A nanobody against redox-active disulfide protein 2

The nanobody covered a surface near the C-terminus of its target, bacterial redox-active disulfide protein 2, where the last helix and the neighbouring strands and loops mixed hydrophobic side chains with charged ones.

Target sequence: MVIQVMGGGCSKCETLLENVKEAVAHTGKTAEIQYVTDFAIIAGKGIMSTPALVIDGKVVSSGRVLKTKEIESLLG

Starting nanobody: QVQLVESGGGLVRTGGSLRLSCAASGSISDYYAMKWYRQAPGLQREWIATIISNGVTRYASSVEGRFTGSRENEETVYLYLNNLEPEDTAVYYCEVFDFERDEDYWGQGTQVTVSS

Predicted complex (target, then binder):
């Protein structure tokens, strides 16, 4: 499972990244976590608002700082 | 208060198909995840599918390609079980996490039994 946090290094983006790390640790899922700051990549996925959360290539959330428990619900 | 009711379980032969449904009674917010789990006798509950209110679907590798989730409407989700094997015998549960209300709801389960 590949999880990507999309954002330009803002405090909200960093908070989402930390919440993702916590959710992965909590669930014990095997996941690769990537922090994507390249604007061309972010725009290429049609993401209009950062931070965004992408799981296995699918944009599951944008424009929200998901809480750890919300992210756990999305990891399956 | 939201109540979830699963239906569509039953006895089917190996290679058969079933359609499970999960219907919510009550109001769910616009942003939620509806998930399917199963629990076989003596085993831990296993996540099998997620259908997000935005239309995104995700599947466990054990069922991908055989099971398909879809939304009928905002209150009803289906799970199509194809090419069933005896190992798919379990109680199937649906669960909803309502992101806006921070609330988690579980159904009572529906039994699926696959005979050889």

Every structure and every effect on binding described here was predicted by computer, not measured. Residues are numbered sequentially along each chain, without an antibody numbering scheme.

At the start, the binder's second recognition loop, CDR2, lay along the target's strands and reached the end of the helix. In CDR3, F97 and F99 rested against that helix, while in CDR1, Y31 leaned on target R64. Each trial mutated the working design, the best so far, and only improvements were carried forward.

Trial 1. Carrying V56Y+R58V+F99Y, the binder was predicted to bind worse than the starting design. Binder V56 had rested on target K58, and F99 on target E70 and L74. Binder R58 had touched target I55 and hydrogen-bonded to the backbone of L74 and L75. A valine side chain cannot make such bonds, but the variant could not be placed reliably, and no single cause could be assigned.

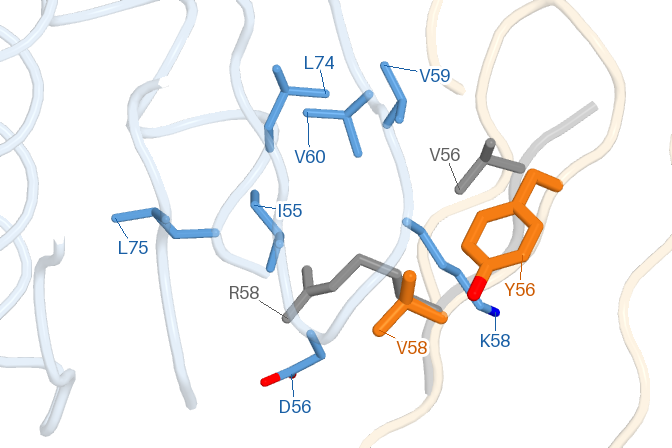
R58V and V56Y on the earlier pose near target I55, K58 and L74, with old side chains gray, new ones orange and target residues blue. The close-ups each come from a single predicted structure, whose polar contacts are dashed; the text counts only contacts that most of the models share.

Trial 2. With I52L+E100D, predicted binding held about steady. In CDR2, leucine met target V60 and L74 just as isoleucine had. In CDR3, D100 formed a salt bridge to target R64, where E100 had lacked a lasting partner. Binder K35 gained a hydrogen bond to target S73 while F97 lost contact with it, so gains and losses may have cancelled. Neither mutation was kept.

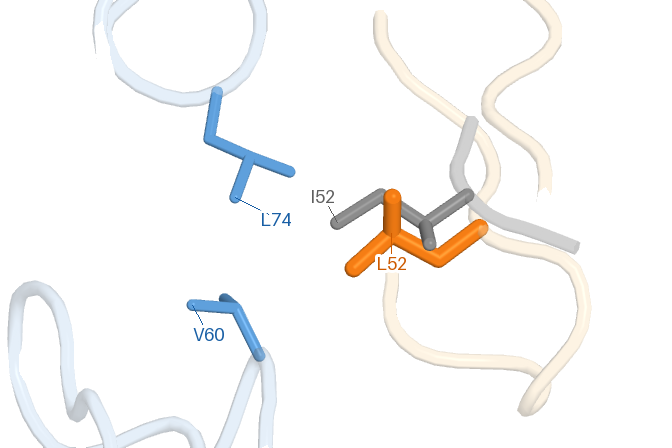
I52L beside target V60 and L74.

Trial 3. I read A33V+V56L+T57L as a loss for predicted binding. In CDR1, A33 had only grazed target S73. In CDR2, V56 had lain against target K58, and T57 had made a backbone hydrogen bond to it. All three replacements were larger, so crowding was plausible, although the modelled complex was too uncertain to show it.

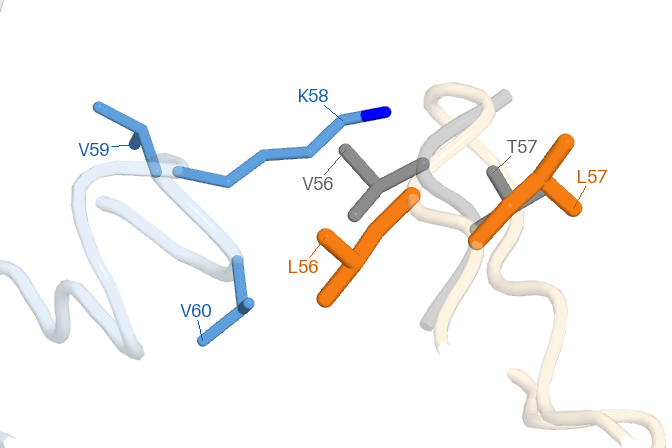
V56L and T57L beside target K58, V59 and V60.

Trial 4. Once Y31M+F97W was introduced, the predicted interaction weakened. Methionine removed the CDR1 ring that had leaned on target R64, and tryptophan enlarged the CDR3 ring that had met target E70 and S73. Either could have spoiled the fit, and no dependable arrangement emerged to distinguish them.

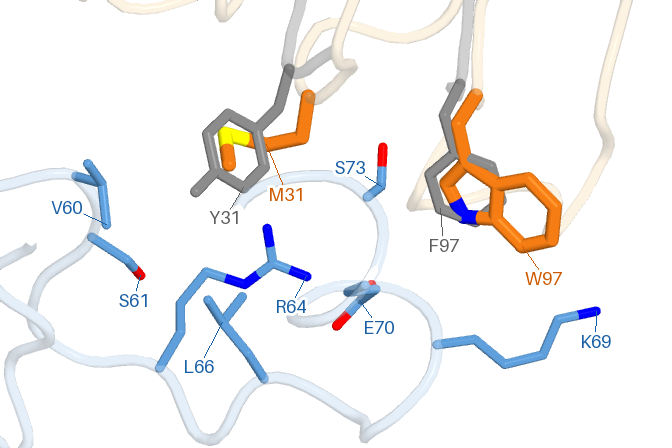
F97W and Y31M with target R64, E70 and S73.

Trial 5. F99Y alone probably made a worse binder, according to the prediction. The phenylalanine had sat against target E70 and L74, whereas the tyrosine variant had no clear placement. The only difference was a hydroxyl, which may have been costly to accommodate beside a leucine. This mutation could therefore have contributed to the loss in trial 1.

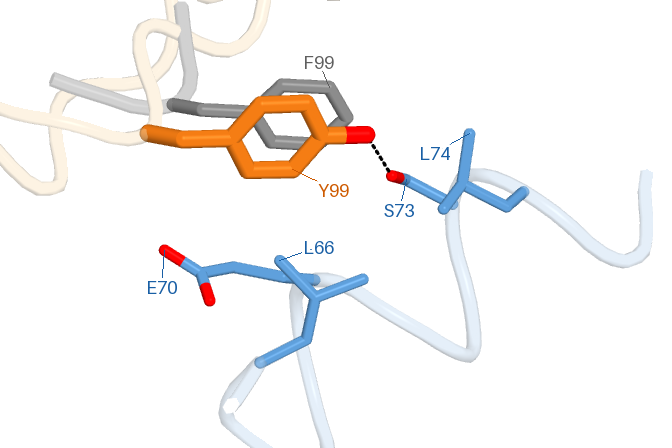
F99Y among target L66, E70, S73 and L74.

Trial 6. Carrying F97Y+D104N, the binder improved in predicted binding, and this became the working design. In CDR3, Y97 kept the ring's contacts with target E70 and S73 and added K69. Binder N104 brushed the same lysine, where D104 had made no steady contact. A hydroxyl may have suited this polar part of the helix, but the credit belonged to the pair.

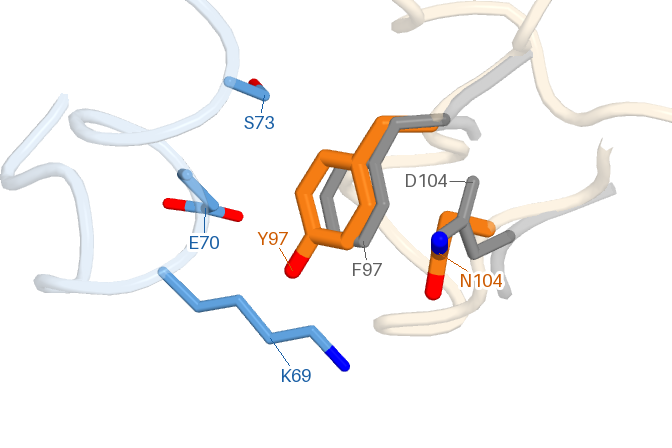
F97Y and D104N beside target K69, E70 and S73.

Trial 7. With R58Y, predicted binding deteriorated sharply against the working design. This CDR2 arginine had hydrogen-bonded to the backbone of target L74, and without it the binder found no convincing position. The C-terminal end of a helix exposes carbonyl oxygens, which suit a long, positively charged donor. A rigid, neutral tyrosine probably could not serve them as well.

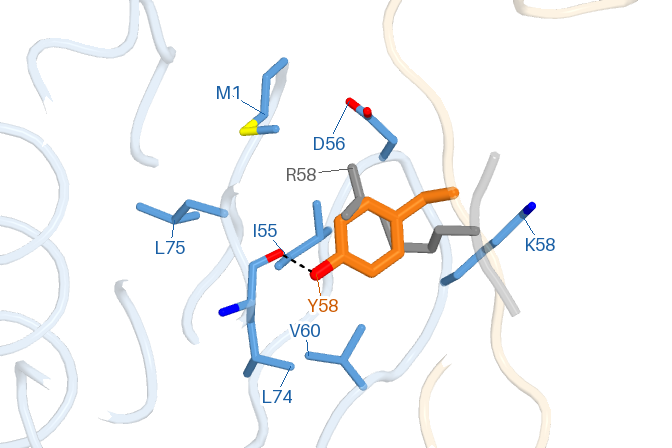
R58Y near target I55, D56, L74 and L75.

Trial 8. I read Y31R+T57N+D102E as a gain for predicted binding, and all three entered the working design. Binder Y31 had hydrogen-bonded to target S61 and touched R64 and L66. Its replacement stayed against target R64, despite their like charges, and formed a salt bridge with target E70. Binder N57 retained the backbone hydrogen bond to target K58, and the longer acid at CDR3 position 102 switched its salt bridge from target K69 to K67. Better charge pairing was a possible explanation, though this trial isolated none of the changes.

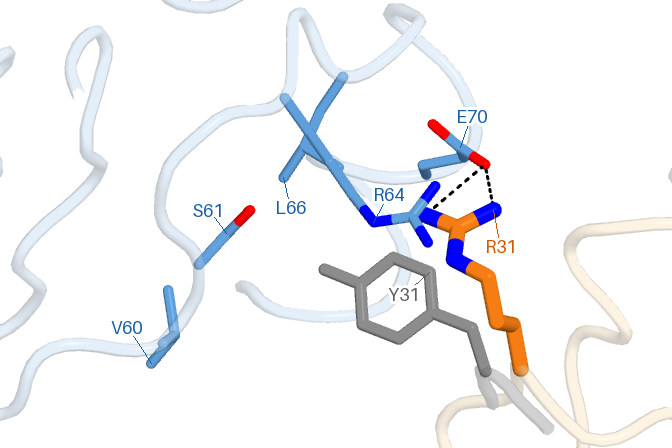
Y31R among target S61, R64, L66 and E70.

Trial 9. R31F+N104D probably made a much worse binder, with no trustworthy predicted complex. Phenylalanine could not reproduce the salt bridge from binder R31 to target E70. Binder N104 had no stable contact by then, which made position 31 the likelier cause, although both mutations also made the binder more negative.

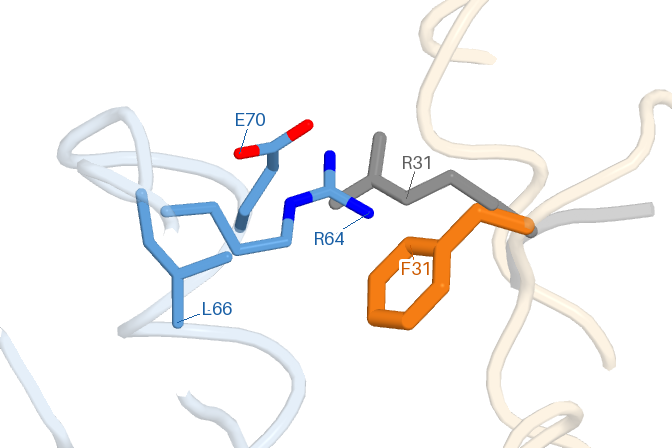
R31F beside target R64, L66 and E70.

Trial 10. Carrying N54E+Y97F+E102Q, the binder was greatly impaired in predicted binding, and its position became uncertain. In CDR2, N54 had hydrogen-bonded to the backbone of target V60. Binder Y97 had covered target K69, E70 and S73, and binder E102 had paired with target K67. An amide donor, a hydroxyl and a charge pair went together, so their effects could not be separated.

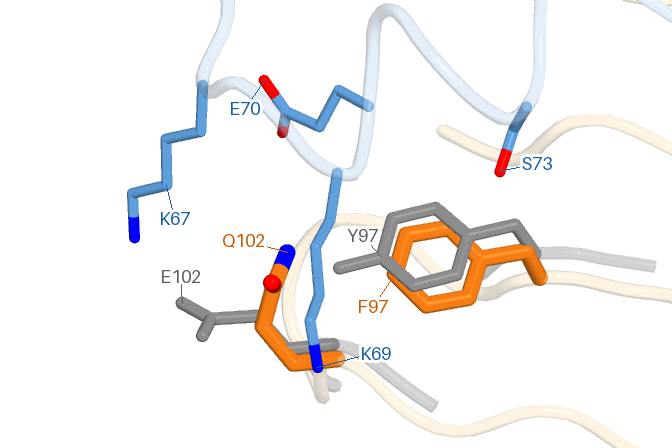
Y97F and E102Q with target K67, K69, E70 and S73.

Trial 11. With N54Y+N57D+Y97F, predicted binding stayed roughly level, and the working design was retained. The binder shifted, and Y54 lay against target E70 and hydrogen-bonded to it, replacing the bond to V60. Binder D57 lost the bond to target K58 and only skimmed V60 and L74, while binder F97 just reached target K69. Elsewhere, binder I52, V56 and E102 lost contacts, but T50 settled against target S73 and L74 and bonded to the S73 backbone. The new contacts apparently offset the lost ones.

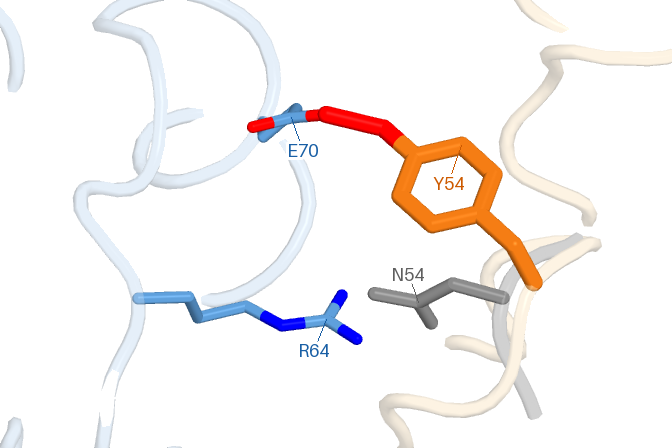
N54Y near target R64 and E70, with the old binder laid onto the new pose.

Trial 12. I read I52Q+N57K+Y97R as a large loss for predicted binding. Glutamine put a polar group where binder I52 had met the hydrophobic target V60 and L74. The other mutations put positive charges where binder N57 had contacted target K58 and binder Y97 had contacted target K69. Each was a plausible mismatch, but there was no reliable structure to check.

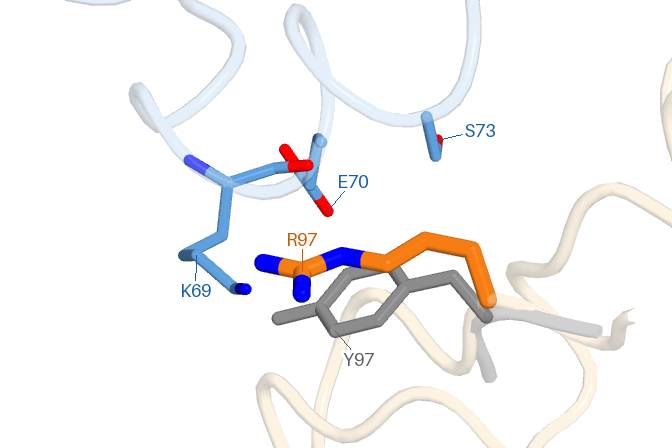
Y97R on the earlier pose beside target K69, E70 and S73.

Trial 13. Once A33P was introduced, the predicted interaction weakened greatly. The alanine had sat against target S73, whereas proline met L74. Binder V56, R58 and E64 gained contacts along the target's strand, but binder N57, Y97 and E102 lost theirs with target K58, E70 and K67, respectively. Proline restricts the backbone and lacks an amide hydrogen, so it may have distorted the end of CDR1.

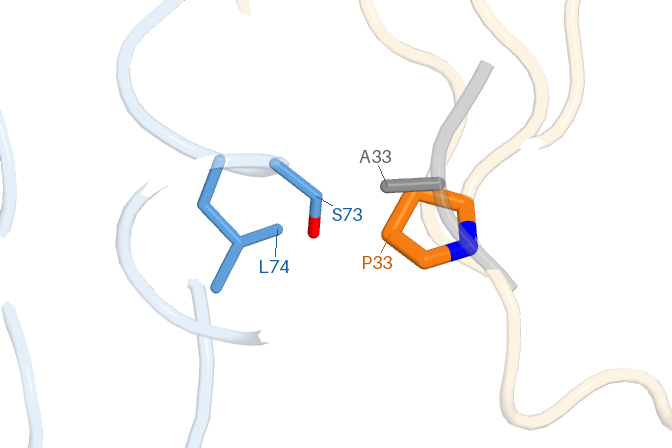
A33P beside target S73 and L74.

Trial 14. R31I+F99L was predicted to give a far poorer binder, with no well-defined placement. Isoleucine could not keep the salt bridge to target E70, and leucine removed the flat ring that had covered target E70 and L74. Both replacements were hydrophobic, so that property alone seemed insufficient for this pair of positions.

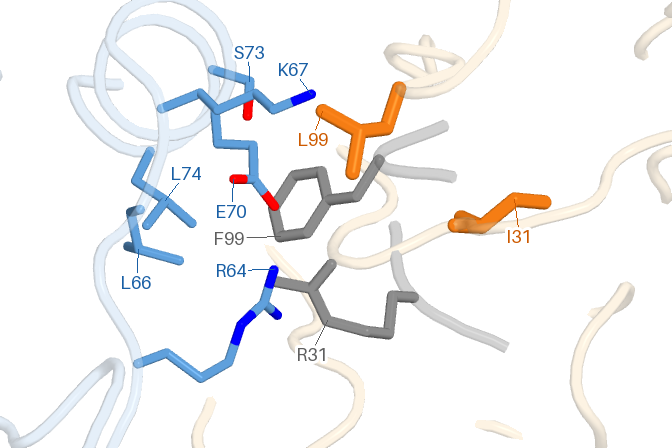
F99L and R31I with target R64, E70 and L74.

Trial 15. Carrying R31Y+K35S+V56Y, the binder fell far below the working design in predicted binding. In CDR1, K35 had touched target S73 and hydrogen-bonded to the backbone of E72 and L75, probably beyond a serine's reach. The salt bridge from binder R31 was also removed, and a bulky ring replaced the valine beside target K58. The new geometry was too doubtful to apportion blame.

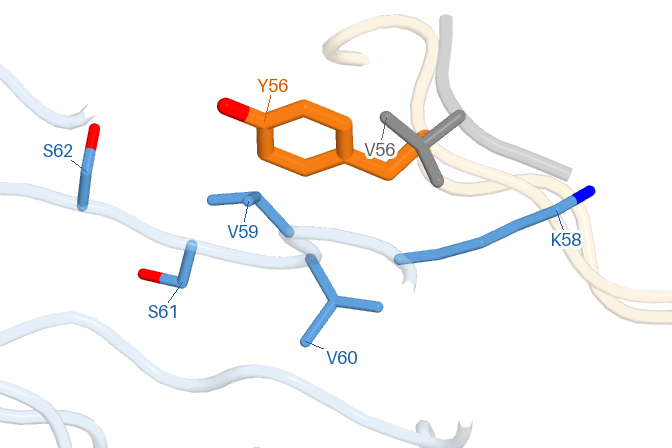
V56Y on the earlier pose near target K58, V59 and V60.

Trial 16. With A33S+K35L+N57W, predicted binding deteriorated steeply, leaving no credible arrangement. Leucine could not supply the lysine's hydrogen bonds to the target's helix end. Serine added polarity against target S73, and tryptophan added bulk beside target K58. Losing binder K35 was common to this trial and the previous one, which suggested its importance without establishing it.

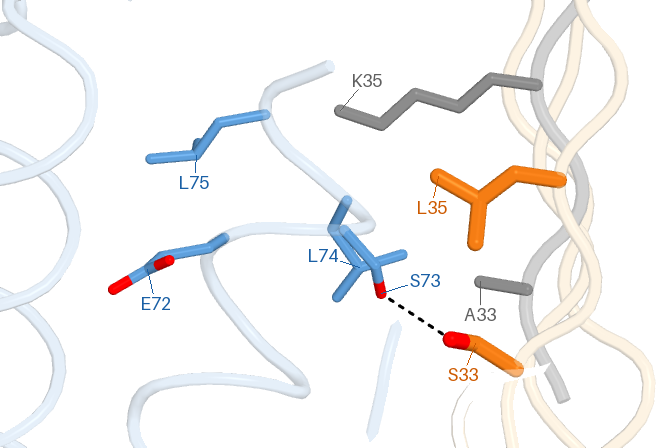
K35L and A33S beside target E72, S73, L74 and L75.

Trial 17. I read R58I+E102Y as a heavy loss for predicted binding. Binder R58 had touched target I55, formed a salt bridge with D56 and bonded to the L74 backbone, while binder E102 had paired with target K67. Neither replacement was charged, and the complex could not be modelled with confidence. Given trial 7, losing the arginine may have been enough.

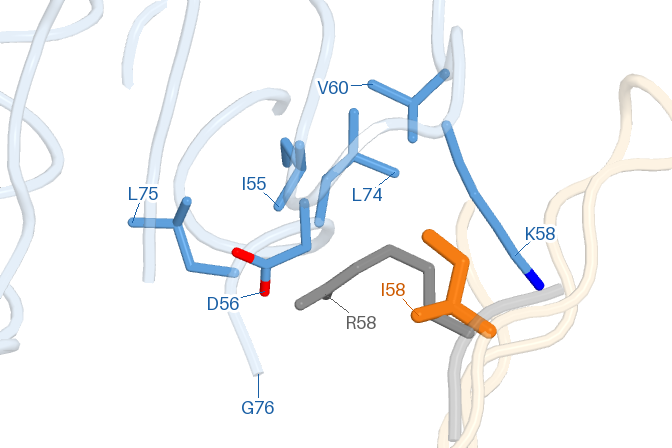
R58I on the earlier pose near target I55, D56 and L74.

Trial 18. Once N57T was introduced, the predicted interaction strengthened greatly, and this return to the original threonine was kept. The backbone hydrogen bond to target K58 gave way to glancing contacts with V60 and L74 as the binder shifted. Binder T50 met target S73 and bonded to its backbone, while binder R31 approached the like-charged target K67. Binder I52, V56 and Y97 left target V60, K58 and K69, respectively. The threonine's own contacts did not explain so large a gain, though its branched side chain may have favored a different seating of CDR2. In hindsight, trial 8 had probably improved despite T57N.

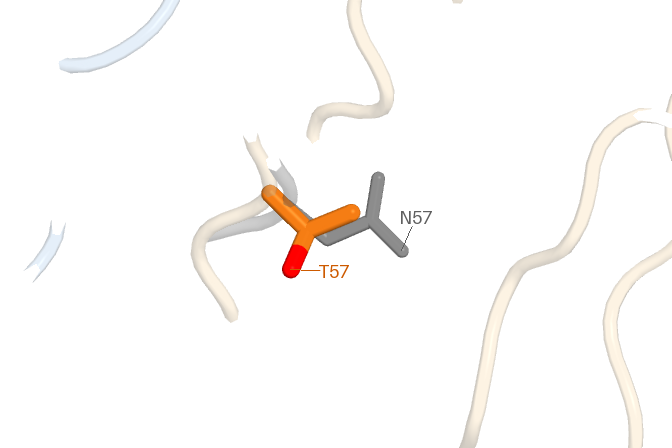
N57T with the old binder laid onto the new pose and no target residue close enough to be drawn.

The design from trial 18 was the best overall, with far better predicted binding than the start and a confidently modelled interface. It differed from the starting nanobody by Y31R+F97Y+D102E+D104N.

Final nanobody: QVQLVESGGGLVRTGGSLRLSCAASGSISDRYAMKWYRQAPGLQREWIATIISNGVTRYASSVEGRFTGSRENEETVYLYLNNLEPEDTAVYYCEVYDFEREENYWGQGTQVTVSS

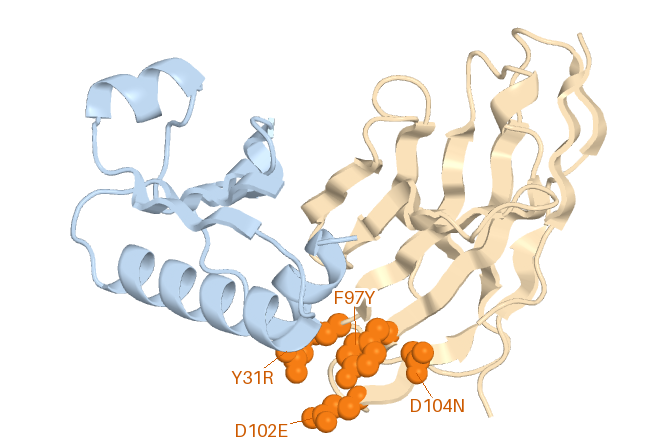
The final complex, with the target pale blue, the binder pale orange and side chains that differ from the start as orange spheres.

The predictions favored a binder that covered target L74 with compact side chains and offered hydrogen bonds to the backbone at the helix end. CDR2 carried most of the final interface. Binder T50, I52 and V56 surrounded target L74, T50 bonded to the target's S73 backbone, and binder N54 made a backbone hydrogen bond to target R64. Arginine was strongly favored at binder position 58, where it reached both target D56 and the L74 backbone. In CDR3, position 99 favored phenylalanine, lying against target K69 and E70. From the framework, W47 touched target G76 and E64 paired with target K58.

The predictions also preferred threonine to asparagine at binder position 57. Binder R31, Y97, E102 and N104 arrived in improving groups, but their separate contributions remained unknown. The clearest changes to avoid in the binder were proline at 33 and tyrosine at 58 or 99. Replacing K35 or enlarging V56 was also disfavored, though only ever in combination with other mutations.